Designing a nanobody against a bacterial cupin domain

How can a nanobody grip a surface that mixes exposed strand backbone, proline-rich loops, aromatic rings and scattered charges? That is the problem posed by this site on a bacterial cupin type-2 domain-containing protein. All structures and binding outcomes here come from computer prediction, and none has been measured.

Target sequence: MTHAEDTRDPARPGPTLYPRTPLRPTPDVMARWITHPAPEGWTEPVLMEWALTGEYWLDEHAHTEYAYVLEGCLHVEVDGVTVVAQAGDTVCVPAGSVGRYYAPEHARMLGVYGPNTDGRPVRLLGFGKLEEEGSR

Starting nanobody: DVQLQASGGGSVQAGGSLRLSCVASQNIYRFAFMGWYRQVPGSQRERVALILSGGIIYAGSVEGRFTISRDNAKNSIYLQMNNLKPEDSAVYYCRAFRFYSYWGQGTQVTVSS

Predicted starting complex, target first:
Amino acid sequence: MTHAEDTRDPARPGPTLYPRTPLRPTPDVMARWITHPAPEGWTEPVLMEWALTGEYWLDEHAHTEYAYVLEGCLHVEVDGVTVVAQAGDTVCVPAGSVGRYYAPEHARMLGVYGPNTDGRPVRLLGFGKLEEEGSR
Amino acid sequence: DVQLQASGGGSVQAGGSLRLSCVASQNIYRFAFMGWYRQVPGSQRERVALILSGGIIYAGSVEGRFTISRDNAKNSIYLQMNNLKPEDSAVYYCRAFRFYSYWGQGTQVTVSS
Repeated sequence: MTHAEDTRDPARPGPTLYPRTPLRPTPDVMARWITHPAPEGWTEPVLMEWALTGEYWLDEHAHTEYAYVLEGCLHVEVDGVTVVAQAGDTVCVPAGSVGRYYAPEHARMLGVYGPNTDGRPVRLLGFGKLEEEGSR
Repeated sequence: DVQLQASGGGSVQAGGSLRLSCVASQNIYRFAFMGWYRQVPGSQRERVALILSGGIIYAGSVEGRFTISRDNAKNSIYLQMNNLKPEDSAVYYCRAFRFYSYWGQGTQVTVSS
């Protein structure tokens, strides 16, 4: 980790380090933004680390999502078709899909999102513990 | 930036009613959800009632007694709390979410036996 010097000049930008930070509820699933979505929209990829533990997340977004599974087992359902991803796998959910992401035990993922040039919010359809899904 | 102002708390006897209000500084249709949480000293905040695109979610302990509603023209959500019990005593917080969570200031609800 020791670097003799970081001589990055703002006029000559170099690589950017995004240090690890703890996951926290977002809204109630554990997550952290690695890079941050702009409310007015974004074209560069936006990155998020997130986890599900006996939980689900159901939404529709204007952007494509890639979920790279860091650990555990992620289930992703779109249009009645479910794929099951293990650590090291990547799942793509195309823009406009209604995706149901769930992990009966646990999954932790790197999410890569976008573009979303208009900054459209997700249409959040549900989230929470799997045993509570459908109790409304 | 988003500001939420919660109000309507107070003291009532068991069986009474209160109506909480939360006014947002922005159009509320921009949020992925809004809702109410509550907290007693020494405990974590717990979900009470949420409005999502997919509908309304209530905690089991309040279902049938509390009703969440939304008025987009007033940028507000409400929580009608009927048949209040001492167990409902808590500080109530409104929450909004888009990419980040925004919390209002708490409003105290105290239900005496």

Numbering is sequential along each chain, with no antibody scheme applied. Mutations always belong to the binder. Each round is compared with the template, the best design up to that point.

1. How would p.Phe33Ile/p.Phe99Val change the interaction with the target? Result: it is predicted to weaken it greatly. In the template, Phe33 of CDR1 rests on target Pro27, Leu124 and Phe127. Phe99 of CDR3 lies against target Trp33, Pro37 and Trp42, and its backbone hydrogen-bonds to Trp33. The variant finds no reliable binding position. Smaller, branched side chains may fill these spaces poorly, but either mutation could be responsible.

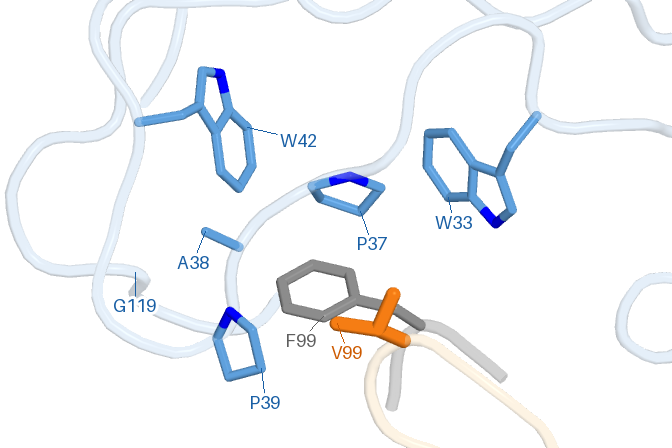
The p.Phe99Val mutation, overlaid on the template's pose near target Trp33, Pro37 and Trp42, with the old side chain gray, the new one orange and target residues blue. Only one of the repeated predictions is pictured each time, with dashes for its possible hydrogen bonds; a bond that most other predictions lack is treated as absent in the text.

2. Does p.Phe99Ser disrupt association with the target? Result: yes, the predicted disruption is severe. This mutation alone leaves the binder without a dependable pose. Serine can still offer a backbone hydrogen bond, so the likely loss is the ring that covers the target's two tryptophans and proline.

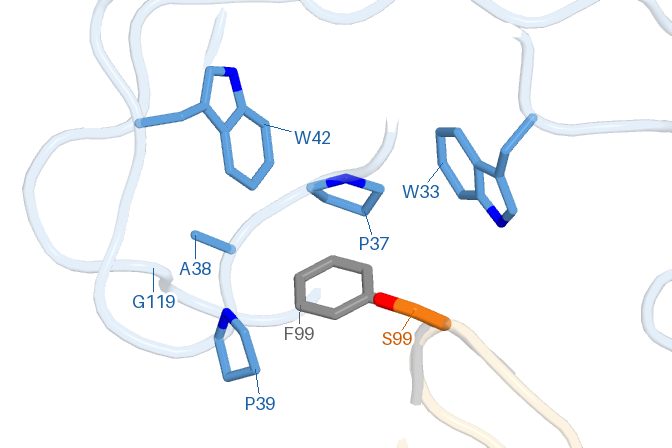
The p.Phe99Ser mutation, overlaid on the template's pose beside target Trp33, Pro37 and Trp42.

3. Assume p.Phe97Arg is introduced. Is binding predicted to drop? Result: yes, sharply. Phe97 in CDR3 sits against target Thr26 and Pro27, and with arginine no convincing complex forms. A charged group probably suits this largely nonpolar patch badly, even with target Asp28 nearby.

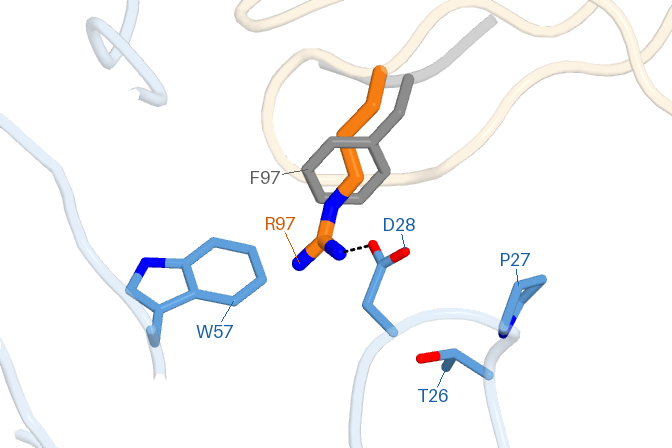
The p.Phe97Arg mutation near target Thr26, Pro27, Asp28 and Trp57.

4. How does p.Ser53Ala rate as a modification? Result: beneficial for predicted binding. In CDR2, alanine and serine both lean on target Arg123 and form a backbone-to-backbone hydrogen bond with Leu124. The unchanged contacts do not explain the gain, though a less polar side chain may sit more comfortably there. Ala53 enters the template.

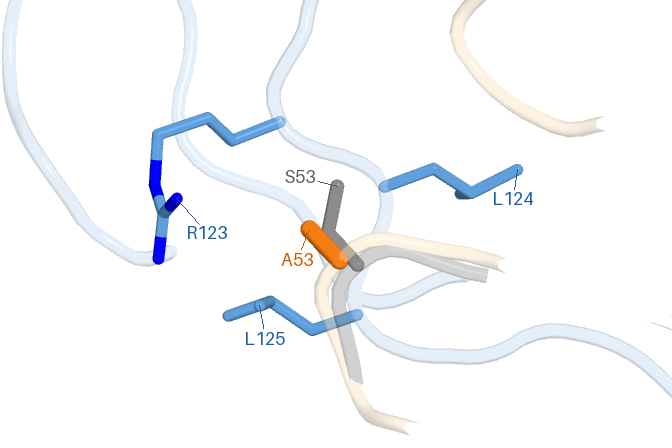
The p.Ser53Ala mutation beside target Arg123, Leu124 and Leu125.

5. Does the p.Ala53Ser/p.Phe99Asp variant lose affinity? Result: yes, a large loss is predicted. No trustworthy pose remains. Serine at 53 was compatible with the starting complex, so suspicion falls mainly on Asp99, which trades a ring for a charge beside target Trp33 and Trp42.

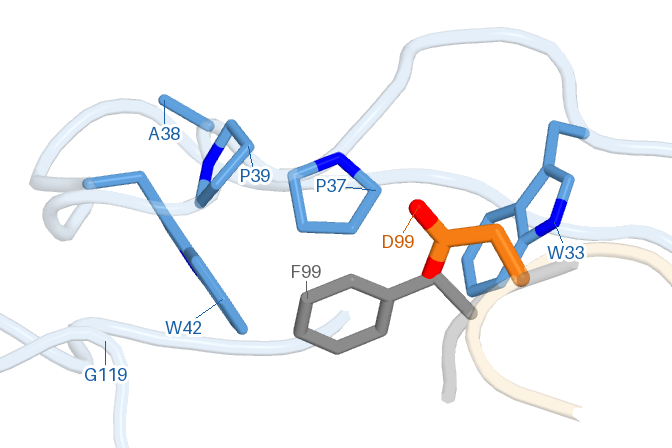
The p.Phe99Asp mutation near target Trp33, Pro37 and Trp42.

6. How would p.Ile57Arg/p.Phe97Leu change the interaction? Result: it is expected to strengthen it. In CDR2, Ile57 only grazes target Ser135, and Arg57 instead brushes Phe127 and Arg136. Phe97 presses on target Thr26, Pro27 and Trp57, while Leu97 touches these and Leu124 lightly. Binder Ala32 also loses contact with Leu124. Such faint contacts leave the gain unexplained, but position 97 evidently tolerates a nonpolar side chain without a ring. Both mutations are kept.

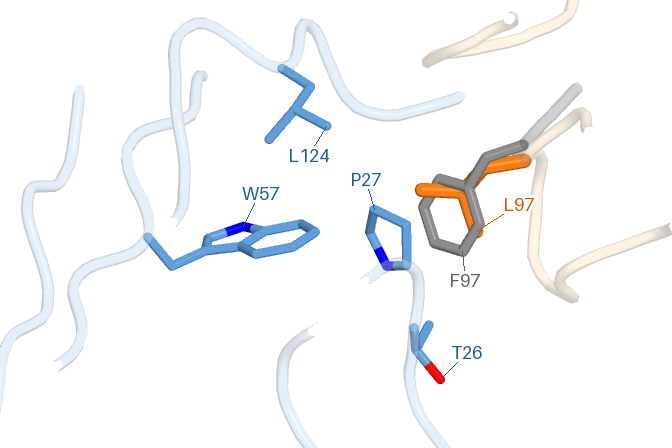
The p.Phe97Leu mutation among target Thr26, Pro27, Trp57 and Leu124.

7. Does p.Ala53Ser/p.Phe99Tyr disrupt association? Result: yes, modelled association is weaker. Ser53 keeps alanine's contacts. Tyr99 retains the backbone bond and the packing on target Trp33, Pro37 and Trp42, but gives up Pro39. Binder Glu63 gains a salt bridge to target Arg136, while binder Leu52 leaves Leu125. Undoing the favorable alanine could account for the decline, so tyrosine cannot be judged from this pair. The template stands.

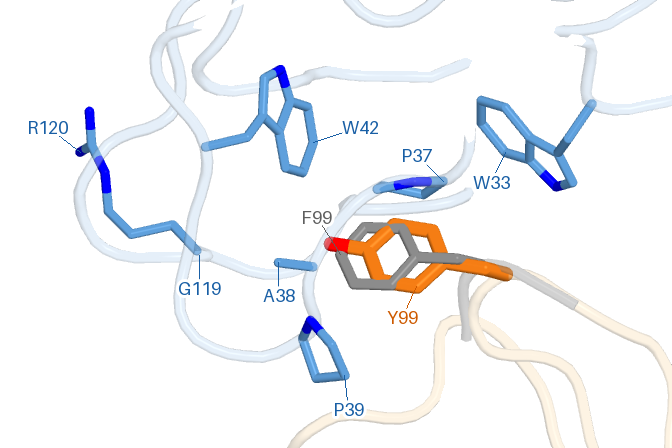
The p.Phe99Tyr mutation near target Trp33, Pro37, Pro39 and Trp42.

8. Assume p.Gly54Tyr/p.Tyr100Ala is introduced. Is binding predicted to drop? Result: yes, steeply. Gly54 in CDR2 pairs its backbone with that of target Leu124. Tyr100 in CDR3 lies on target Trp33 and His36 and hydrogen-bonds to the histidine. The variant has no credible pose. Bulk at 54 may crowd the strand while alanine strips away the ring's contacts, and the two effects cannot be separated.

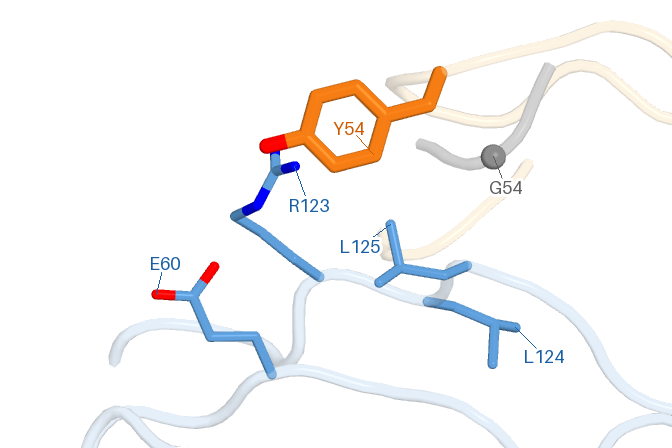
The p.Gly54Tyr mutation, overlaid on the template's pose near target Glu60, Arg123, Leu124 and Leu125.

9. How does p.Ala59Ile/p.Tyr100Ser rate? Result: harmful to predicted binding. Position 59 in CDR2 makes no lasting target contact with either side chain. Ser100 merely skims target Trp33 and loses both the packing and the hydrogen bond with His36. That is the likelier cause, since serine is too short to stand in for tyrosine.

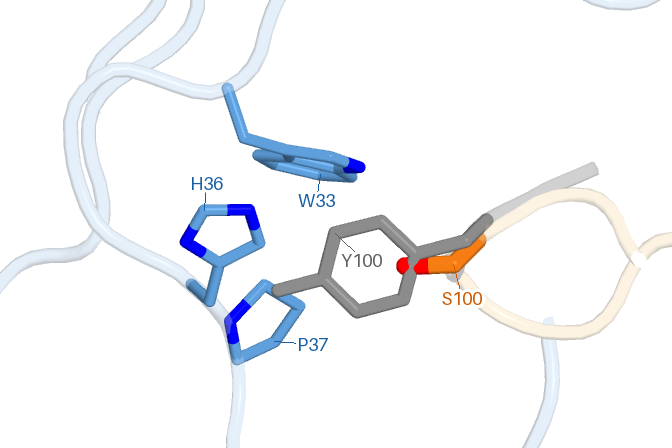
The p.Tyr100Ser mutation beside target Trp33, His36 and Pro37.

10. Does the p.Phe33Leu/p.Phe99Tyr variant lose affinity? Result: no, it gains predicted affinity. Phe33 contacts target Pro27 and Phe127, whereas Leu33 contacts Leu124 and Phe127. Tyr99 again keeps phenylalanine's contacts except Pro39. Binder Tyr37 now reaches target Pro27, binder Arg57 settles on Phe127, and binder Arg95 shifts its hydrogen bond from the backbone of Pro27 to that of Thr26. Leucine may let the neighbors fit better while tyrosine preserves the ring at 99, though neither earns sole credit. Both join the template.

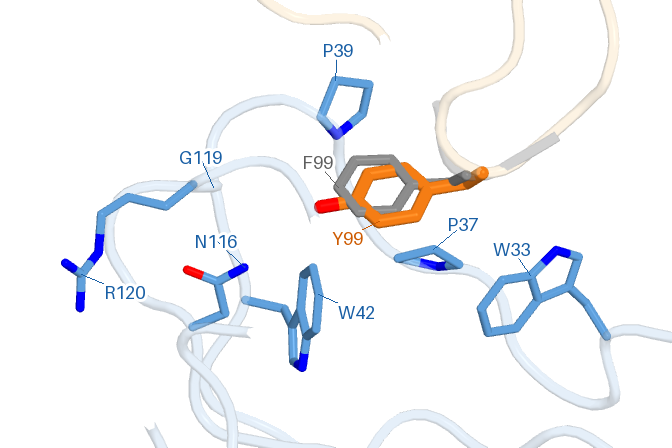
The p.Phe99Tyr mutation among target Trp33, Pro37, Pro39, Trp42 and Asn116.

11. How would p.Arg57Glu change the interaction? Result: it would weaken predicted binding drastically. Arg57 lies against target Phe127 and hydrogen-bonds to its backbone, and with glutamate the binder has no settled position. Glutamate cannot donate that bond. Isoleucine could not either, yet supported a complex, so the negative charge itself is probably unwelcome.

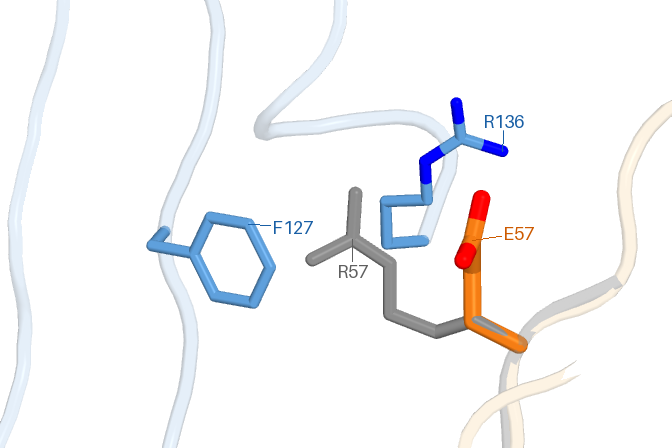
The p.Arg57Glu mutation, overlaid on the template's pose near target Phe127 and Arg136.

12. Does p.Arg30Tyr/p.Arg95Tyr disrupt association? Result: no, computed association improves. In CDR1, Arg30 only glances off target Pro39 and Pro121, but Tyr30 rests on Pro121, joined by binder Tyr29. In CDR3, Tyr95 keeps arginine's contact with target Pro27 while giving up the Asp28 salt bridge and the bond to Thr26's backbone. Binder Arg57 gains a hydrogen bond to target Tyr56. Binder Tyr37 leaves Pro27, and binder Arg98 and Ser101 lose their bonds to the backbones of target Gly119 and Thr26, respectively. Aromatic rings stack well on prolines, which may outweigh these losses. Both tyrosines are carried forward.

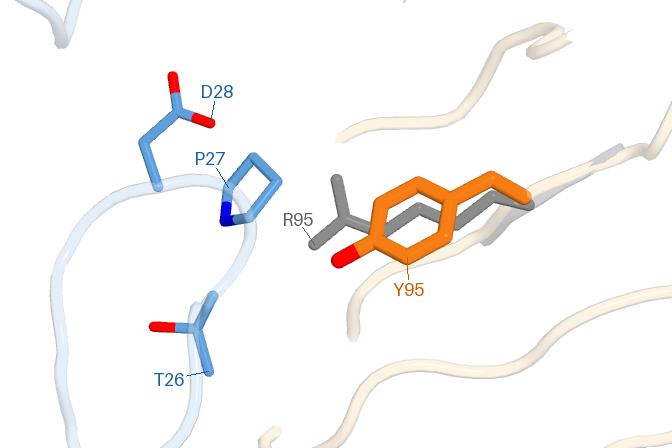
The p.Arg95Tyr mutation beside target Thr26, Pro27 and Asp28.

13. Assume p.Tyr29Phe/p.Tyr95Arg is introduced. Is binding predicted to drop? Result: yes, it falls. Phe29 covers target Pro121 as tyrosine does. Arg95 still touches Pro27 and restores the Asp28 salt bridge, and both it and binder Ser101 bond to Thr26's backbone again. The added polar contacts thus bring no net gain, perhaps because they come at the cost of shedding water. The missing hydroxyl at 29 could also matter. The template is unchanged.

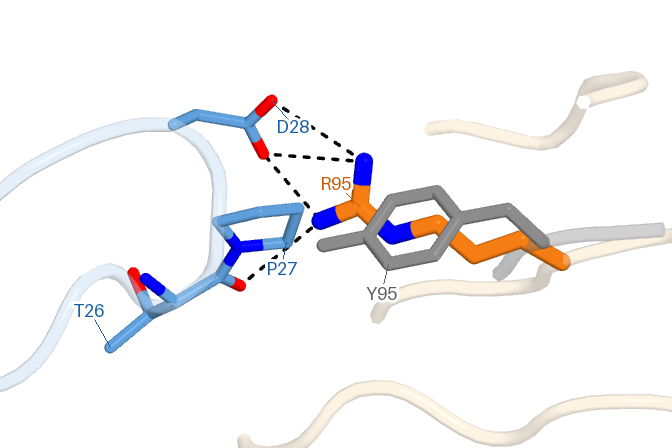
The p.Tyr95Arg mutation beside target Thr26, Pro27 and Asp28.

14. How does p.Ala53Thr rate? Result: neutral, most likely, for predicted binding. Threonine keeps the contacts with target Arg123 and Leu124 and adds one with Leu125. Its methyl group may offset the cost of its hydroxyl, which serine has no way to do. Ala53 stays.

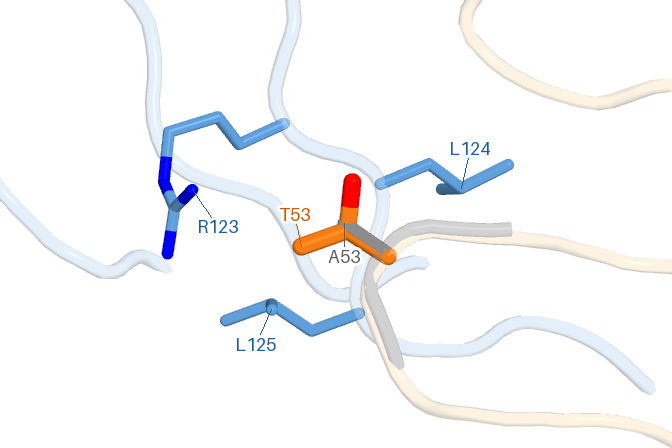
The p.Ala53Thr mutation beside target Arg123, Leu124 and Leu125.

15. Does the p.Ala53Ser/p.Arg98Asn variant lose affinity? Result: yes, predicted affinity declines. Ser53 again matches alanine's contacts. In CDR3, Arg98 lies along target Pro39 and bonds to its backbone, while the shorter Asn98 holds on to nothing steadily. Binder Tyr99 gains hydrogen bonds to target Asn116 and Arg120's backbone, and binder Tyr100 swaps its His36 bond for one to Pro37's backbone. Binder Tyr29 and Arg57 lose their packing on Pro121 and Phe127, respectively. Either mutation may contribute, and neither is kept.

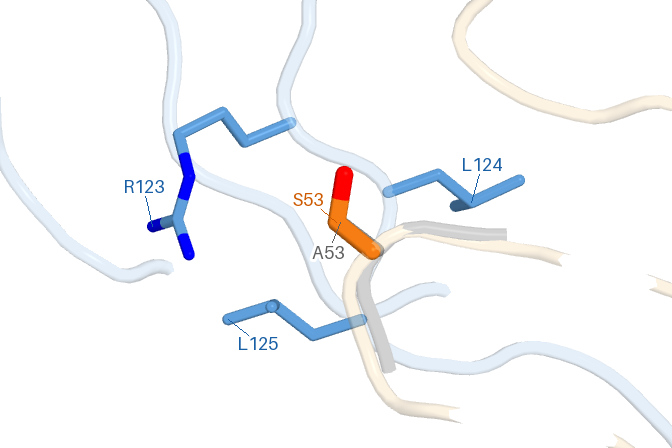
The p.Ala53Ser mutation beside target Arg123, Leu124 and Leu125.

The best design is the round 12 template, p.Arg30Tyr/p.Phe33Leu/p.Ser53Ala/p.Ile57Arg/p.Arg95Tyr/p.Phe97Leu/p.Phe99Tyr. It is predicted to bind far better than the starting nanobody, through a confidently modelled interface.

Final nanobody: DVQLQASGGGSVQAGGSLRLSCVASQNIYYFALMGWYRQVPGSQRERVALILAGGIRYAGSVEGRFTISRDNAKNSIYLQMNNLKPEDSAVYYCYALRYYSYWGQGTQVTVSS

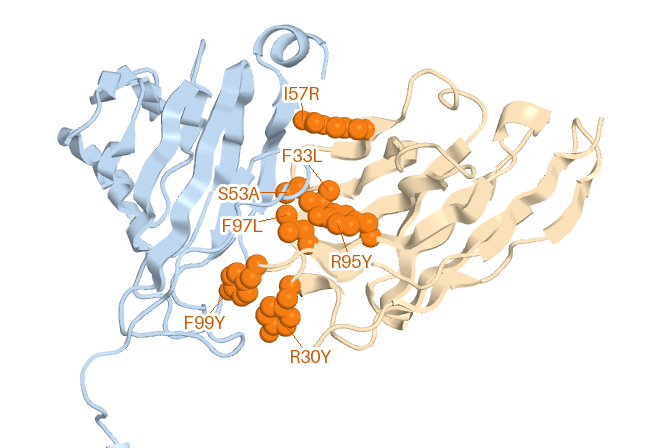
The final complex, with the target pale blue, the binder pale orange and side chains that differ from the start as orange spheres.

So what does this target want? The predictions favor an aromatic ring at binder position 99 against target Trp33, Pro37 and Trp42, and tyrosine at 100 against Trp33 and His36. They also favor tyrosines at 29, 30 and 95 to cover target Pro121 and Pro27, although these are never tested singly.

Along the target strand, the favored arrangement has alanine or threonine at binder position 53 and glycine at 54, both pairing with Leu124's backbone. Leucines at 33, 50 and 52 cover target Leu124 and Phe127, and another at 97 meets Thr26. Binder Arg57 and Arg98 reach the backbones of Phe127 and Pro39, while framework Arg47 supplies a salt bridge to Asp28.

The predictions argue against small or charged residues at 99, arginine at 97, glutamate at 57 and serine at 53, and less directly against shortening 98 or 100. Here, extra hydrogen bonds and salt bridges are no guarantee of stronger predicted binding.